How does a small protein take hold of a surface where greasy side chains sit among exposed carboxylates? Nonpolar groups gain from being covered, while charges are costly to bury without a partner. That was the problem facing a nanobody at this site on the calponin-homology domain of human Smoothelin-like protein 2. All the structures here were predicted by computer, and the outcomes came from scoring their interfaces, with nothing measured.

The target sequence was: SSIKQILLEWCRSKTLGYQHVDLQNFSSSWSDGMAFCALVHSFFPDAFDYNSLSPTQRQKNFELAFTMAENLANCERLIEVEDMMVMGRKPDPMCVFTYVQSLYNHLR

The nanobody began as: QLQLVESGGGLVQAGGSMRLSCAASGSSGKAIQGWHRQAPGKQRELVAAILVDTTEYDDSVKGRFTISRDNTKNTVYLQMNSLKVEDTAVYYCARRRAGRELFDYWGQGTQVTVSS

Structure prediction before any mutation:
Amino acid sequence: SSIKQILLEWCRSKTLGYQHVDLQNFSSSWSDGMAFCALVHSFFPDAFDYNSLSPTQRQKNFELAFTMAENLANCERLIEVEDMMVMGRKPDPMCVFTYVQSLYNHLR
Amino acid sequence: QLQLVESGGGLVQAGGSMRLSCAASGSSGKAIQGWHRQAPGKQRELVAAILVDTTEYDDSVKGRFTISRDNTKNTVYLQMNSLKVEDTAVYYCARRRAGRELFDYWGQGTQVTVSS
Repeated sequence: SSIKQILLEWCRSKTLGYQHVDLQNFSSSWSDGMAFCALVHSFFPDAFDYNSLSPTQRQKNFELAFTMAENLANCERLIEVEDMMVMGRKPDPMCVFTYVQSLYNHLR
Repeated sequence: QLQLVESGGGLVQAGGSMRLSCAASGSSGKAIQGWHRQAPGKQRELVAAILVDTTEYDDSVKGRFTISRDNTKNTVYLQMNSLKVEDTAVYYCARRRAGRELFDYWGQGTQVTVSS
């Protein structure tokens, strides 16, 4: 729990001030892709326009975040965009936590 | 095409330890690998799962069982310590793609019997 709490607080810290991001867990809080986009953008603010994004465009958000993390931080995908879409509003916390931990290791 | 083969089961006294192995033939890279068990007359239940370095355990085995992976041997292990009679079951290893709900590859199962 302490490792998950520490990682979640890190994510909250990096996404402070980002609209549409409210990180409470490693599941539903990541379901629209906005949190992934915000986290990546916090390290690469010139890579894309975060304020043009919408939480309703889930597929676009996942594709952007995963692509940017892969291209800019060498963080390979552990979850495919189609899998996030299929999981809907309650993505598997094991999958999300594992990927966010990889983001932490590659972004920090 | 992916095949999973369990080994290491058998008879053990309560309080004892046992290690199960699950060797995979074929690629299982970015997959969740898990151990399930089915006691007589019971539904099959997930015991432990691993994805990369992330592990998760059923509450009934937490602190006693450890799942781990040796990528060089494409093998997943289940170390079972402080075994109880209620751990008696057929243990199956299984795999699902990360982000999918259902396990799509299953081993044949290995019997673990814990005697008092």

Numbering ran sequentially along each chain, with no antibody scheme. In the binder's CDR2 loop, Ala49, Leu51, Val52 and Thr54 together covered a helical patch of the target made of Met94, Cys95, Phe97 and Thr98. Binder Ile32 and Glu56 also leaned on that methionine. Salt bridges joined binder Lys30 to target Glu76, binder Glu56 to target Lys4, binder Arg96 to target Asp92, and binder Arg97 and Arg100 to target Glu82 and Asp83. This nanobody was the first template, meaning the best design so far, on which new edits were made.

The first design changed Arg97 to Ser, Ala98 to Pro and Arg100 to Leu, all in CDR3. The arginines had paired with target Glu82 and Asp83, while the alanine had grazed target Leu78, Asp83 and Cys95. It ranked about level with the template and was not kept. The proline and binder Ile32 settled against target Cys95, but the serine and leucine found no lasting partners, Ile32 left target Met94, and binder Lys30 lost a hydrogen bond to the backbone of target Arg77. Perhaps the new packing offset the losses.

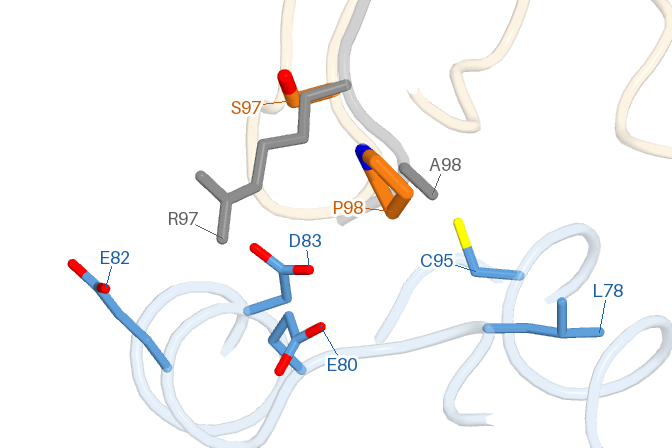
Ala98 to Pro and Arg97 to Ser, with old side chains in gray, new ones in orange, and target Leu78, Glu80, Glu82, Asp83 and Cys95 in blue. Dashes in these pictures mark polar contacts in a single prediction; some don't hold up in repeat predictions, and the text doesn't count them.

Next came Thr54 to Val in CDR2 with Arg100 to Tyr in CDR3. The threonine had rested on target Met94, Phe97 and Thr98, hydrogen bonding to the last, and the arginine had bridged to target Glu82 and Asp83. The modelled interface deteriorated sharply, and the binder could not be placed with confidence. Valine has threonine's shape without its hydroxyl, so the missing hydrogen bond was one suspect, and the missing charge another.

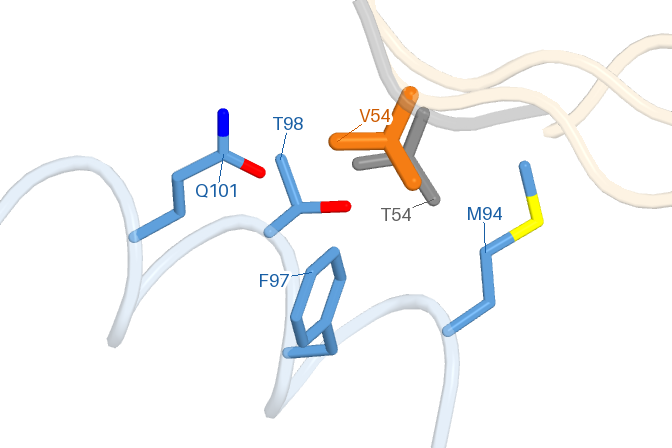
Thr54 to Val, beside target Met94, Phe97, Thr98 and Gln101.

Thr54 to Ala was then paired with Gly99 to Trp, replacing the partner of target Thr98 and a CDR3 glycine that had brushed target Asp83, Met87 and Cys95. This design came out far behind in the prediction, with no reliable pose. Either trimming the threonine or putting a large ring on a flexible loop position could have been responsible.

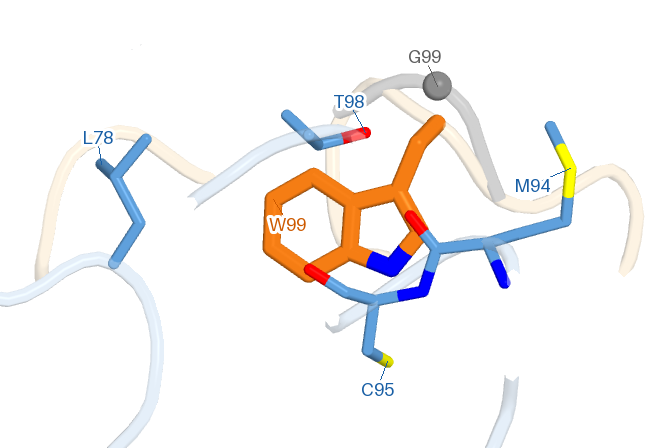
Gly99 to Trp, with the old binder laid onto the new pose, near target Leu78, Met94, Cys95 and Thr98.

Another design combined Gly29 to Tyr in CDR1 with Ala98 to Pro. The glycine had no regular partner, and the alanine lay at the fringe of target Leu78, Asp83 and Cys95. The predicted effect was slightly positive, and both edits entered the template. The contacts did not explain it: the tyrosine stayed free, the proline touched as lightly as alanine had, and binder Ile32 lost its packing on target Met94. Both edits restrict the backbone, which may have steadied the loops.

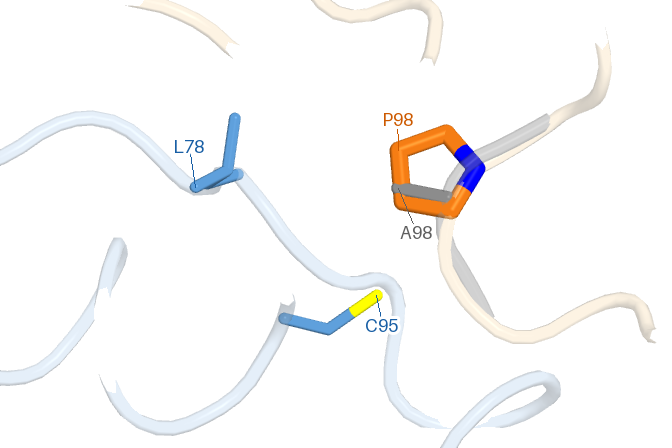
Ala98 to Pro, beside target Leu78 and Cys95.

On that template came Ile50 to Leu and Thr54 to Ile in CDR2, plus Gly99 to Tyr. The old isoleucine had skimmed target Met94, the threonine had bonded to target Thr98, and the glycine had lain near target Asp83, Met87 and Cys95. The design ranked far worse. Its placement was too uncertain to read, though once again the hydroxyl at 54 was gone and a ring had replaced the glycine.

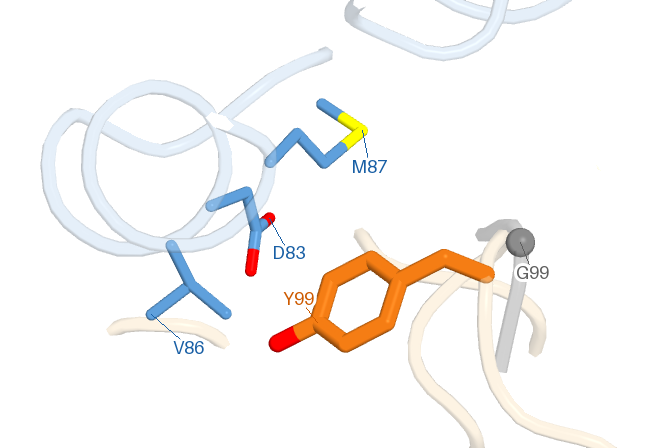
Gly99 to Tyr, with the old binder overlaid on the new pose, near target Asp83, Val86 and Met87.

Arg97 to Ser and Pro98 to Asn followed, replacing a salt bridge partner of target Asp83 and a residue in faint contact with target Leu78, Asp83 and Cys95. The result was inferior by the score. The asparagine lay against target Asp83 and Cys95, and binder Tyr29 reached target Glu76 and Leu78. However, the serine held nothing, binder Arg100 also released Asp83, and binder Lys30 and Leu51 came off Leu78. Those losses, perhaps with a looser loop, seemed to outweigh the gains.

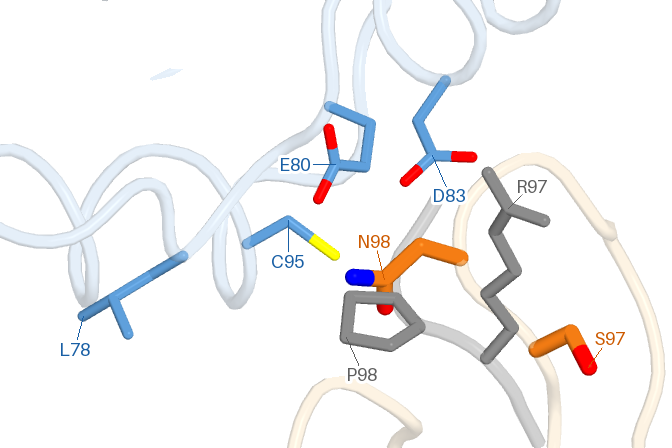
Pro98 to Asn and Arg97 to Ser, with target Leu78, Glu80, Asp83 and Cys95.

The next design took Ile32 to Tyr in CDR1 and Arg97 to Asp. The isoleucine had made glancing contact with target Asp92, Met94 and Cys95, and the arginine had paired with target Asp83. The predicted effect was strongly negative, and no trustworthy pose emerged. A carboxylate facing an acidic surface would be expected to repel it, and the tyrosine may also have lacked room.

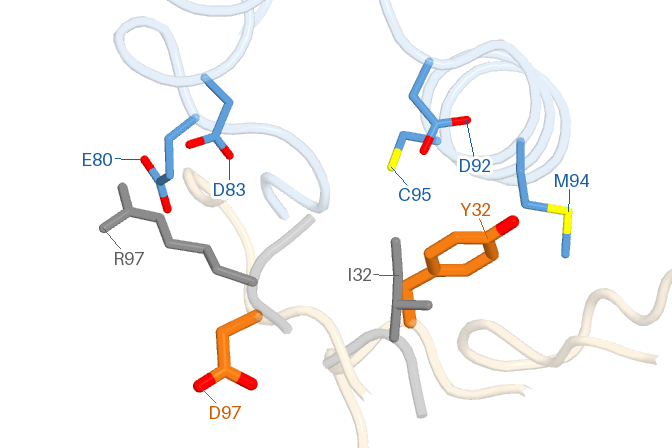
Ile32 to Tyr and Arg97 to Asp, among target Glu80, Asp83, Asp92, Met94 and Cys95.

Lys30 to Gln in CDR1 came with Thr54 to Leu. The lysine had hydrogen bonded to the backbone of target Arg77 and lain along target Leu78, while the threonine had engaged target Met94, Phe97 and Thr98. This pair ranked much worse, leaving the binder's position in doubt. Leucine could not supply the threonine's side-chain hydrogen bond, and glutamine removed a positive charge near target acids, so either might have mattered.

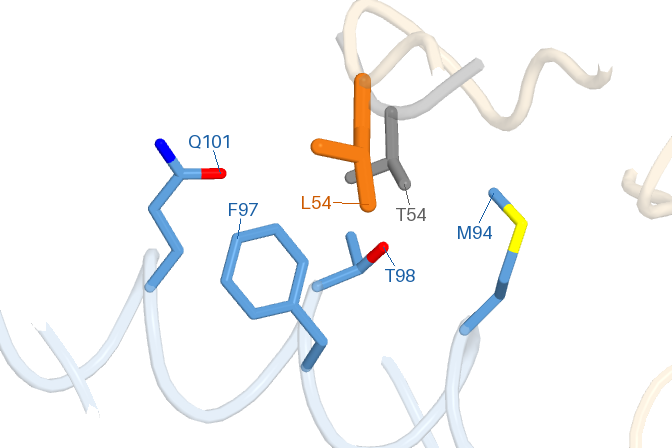
Thr54 to Leu, beside target Met94, Phe97, Thr98 and Gln101.

Then came Ile32 to Trp, Arg97 to Asn and Pro98 to Ile. The arginine had bridged to target Asp83, and the other two had made only light contacts around target Cys95. By the score, the design was far inferior. With no dependable pose, crowding by the tryptophan was only a guess, as was a cost from losing the charge or the proline's stiffness.

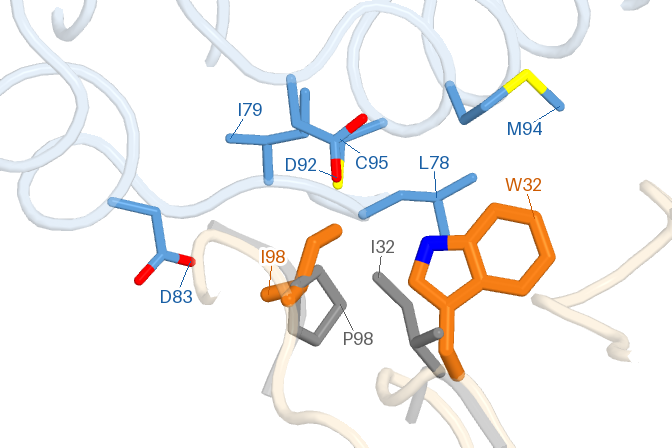
Pro98 to Ile and Ile32 to Trp, with target Leu78, Ile79, Asp83, Asp92, Met94 and Cys95.

Thr54 to Leu was also combined with Arg100 to Asn, at positions that had supplied a hydrogen bond to target Thr98 and a salt bridge to target Asp83. The modelled interface deteriorated greatly, and its geometry was uncertain. Every replacement of binder Thr54 had now accompanied a large drop, whatever came with it. That pointed to a need for its small, hydroxyl-bearing side chain, although it was never edited alone.

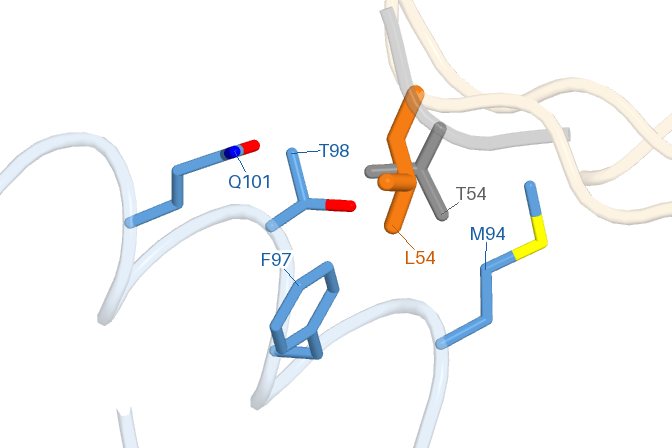
Thr54 to Leu, shown with target Met94, Phe97, Thr98 and Gln101.

Within CDR3, a further design made Arg97 to Ser, Pro98 to Asn and Arg100 to Leu. Both arginines had paired with target Asp83, which the proline had only grazed. It came out far behind in the prediction, without a credible pose. The first two edits had cost less on their own, so the leucine deepened the loss here. Yet the same arginine replacements had been tolerated alongside Pro98, suggesting that the charge mattered more once the proline was gone.

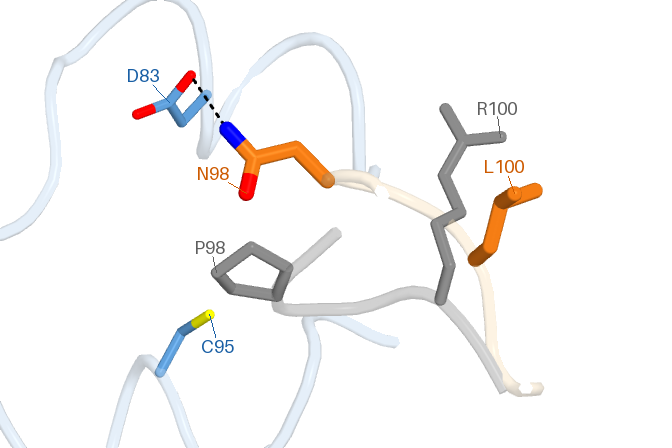
Pro98 to Asn and Arg100 to Leu, with the old binder laid onto the new pose, near target Asp83 and Cys95.

Glu56 to Ile in CDR2 was tried with Arg97 to Asn. In the template, the glutamate rested against target Met94 and the arginine bridged to target Asp83. The design ranked far worse, and the prediction could not settle where it sat. The glutamate had reached target Lys4 in the starting model, so its charge may have helped orient CDR2, but the two edits could not be separated.

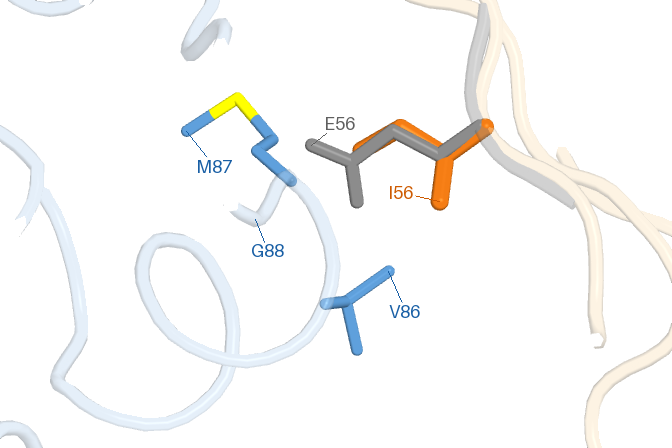
Glu56 to Ile, with the old binder overlaid on the new pose, near target Val86, Met87 and Gly88.

The following design changed Ser28 to Ile in CDR1 and Glu101 to Pro in CDR3. Neither old residue had kept contact with the target. The modelled interface improved greatly, and this became the template. Neither new residue held the target either, but binder Tyr29 now hydrogen bonded to target Glu76 and lay against it and Leu78, while binder Leu51 left Leu78. Those tyrosine contacts had also appeared in a design that ranked worse, so they were probably not the whole explanation. The proline may have stiffened CDR3, and it removed a negative charge from a binder facing an acidic site.

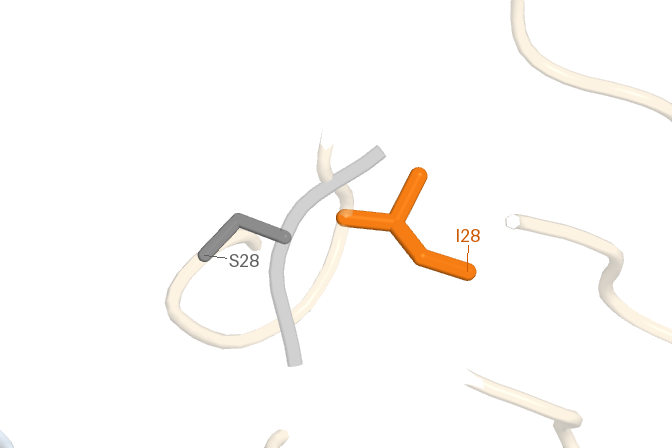
Ser28 to Ile, with no target residue near enough to be drawn.

Asp53 to Thr in CDR2 was then joined to Arg100 to Leu. In this template, neither old residue had a persistent target partner. The predicted effect was about neutral, and the template stayed. The threonine just reached target Gln101 and the leucine brushed target Val86, so this arginine was apparently dispensable by now.

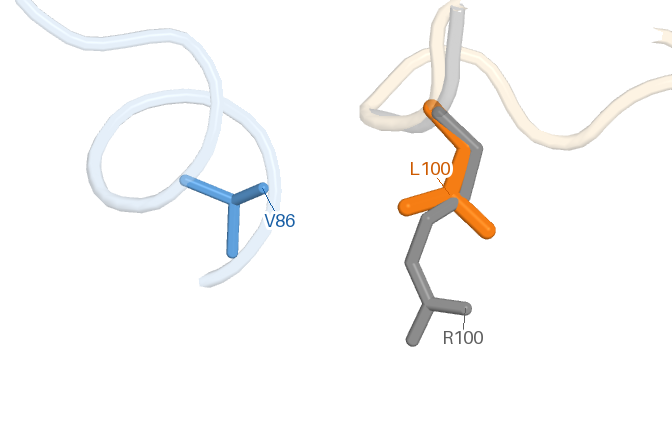
Arg100 to Leu, beside target Val86.

Another design paired Asp53 to Thr with Leu102 to Tyr in CDR3, again replacing residues without stable target contacts. It came out roughly even and was not carried forward. The threonine hydrogen bonded to target Gln101, the new tyrosine stayed unengaged, and binder Tyr29 slipped off target Leu78. A small gain and a small loss may have cancelled.

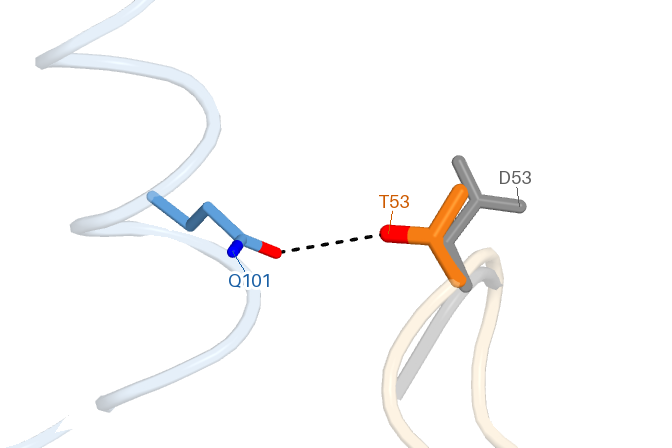
Asp53 to Thr, beside target Gln101.

Ala31 to Tyr in CDR1 was combined with Asp53 to Thr and Arg97 to Ser. Of the old residues, only the arginine had held the target, through Asp83. This design was slightly superior by the score, and all three edits were kept. The threonine hydrogen bonded to target Gln101, while the tyrosine and serine had no lasting contacts. The same bond had brought no net gain before, so the contacts left the improvement unexplained. The lost salt bridge may have been worth little, as is common for charges exposed to water.

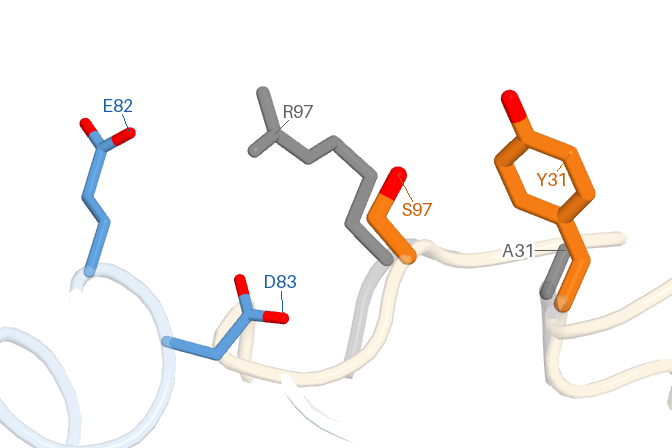
Arg97 to Ser and Ala31 to Tyr, with target Glu82 and Asp83.

That design was the best overall, ranking far better than the start, with a confidently predicted interface. It carried Ser28 to Ile, Gly29 to Tyr, Ala31 to Tyr, Asp53 to Thr, Arg97 to Ser, Ala98 to Pro and Glu101 to Pro.

Its sequence was: QLQLVESGGGLVQAGGSMRLSCAASGSIYKYIQGWHRQAPGKQRELVAAILVTTTEYDDSVKGRFTISRDNTKNTVYLQMNSLKVEDTAVYYCARRSPGRPLFDYWGQGTQVTVSS

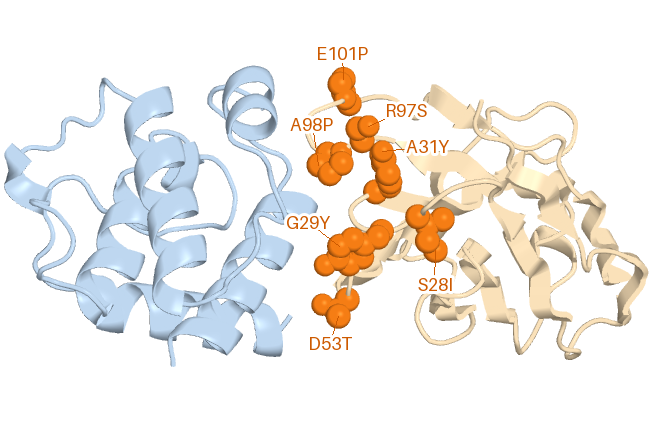
The final complex, with the target in pale blue, the binder in pale orange, and side chains that differ from the start as orange spheres.

What, then, did this target want? The predictions favored compact nonpolar side chains at binder positions 49, 51 and 52, together covering target Leu78, Met94, Cys95 and Thr98. Beside them they favored threonine at 54, able both to lie against target Met94 and Phe97 and to hydrogen bond to target Thr98. Around that core, the best model matched charges, binder Lys30 with target Glu80, binder Glu56 with target Lys4 and binder Arg96 with target Asp92. Hydrogen bonds ran from binder Tyr29, Lys30 and Thr53 to target Glu76, the Arg77 backbone and Gln101, respectively.

The predictions also favored designs with prolines at binder positions 98 and 101 and isoleucine at 28, although none was introduced alone and none gripped the target. Binder Arg97 and Arg100 could be given up in some designs, always with Pro98 present. Disfavored designs replaced binder Thr54 or Glu56 with a nonpolar residue, put large rings at 32 or 99, placed an acid or asparagine at 97, or gave up Pro98. Each of those warnings came from combined edits, and the one about Thr54 recurred most often.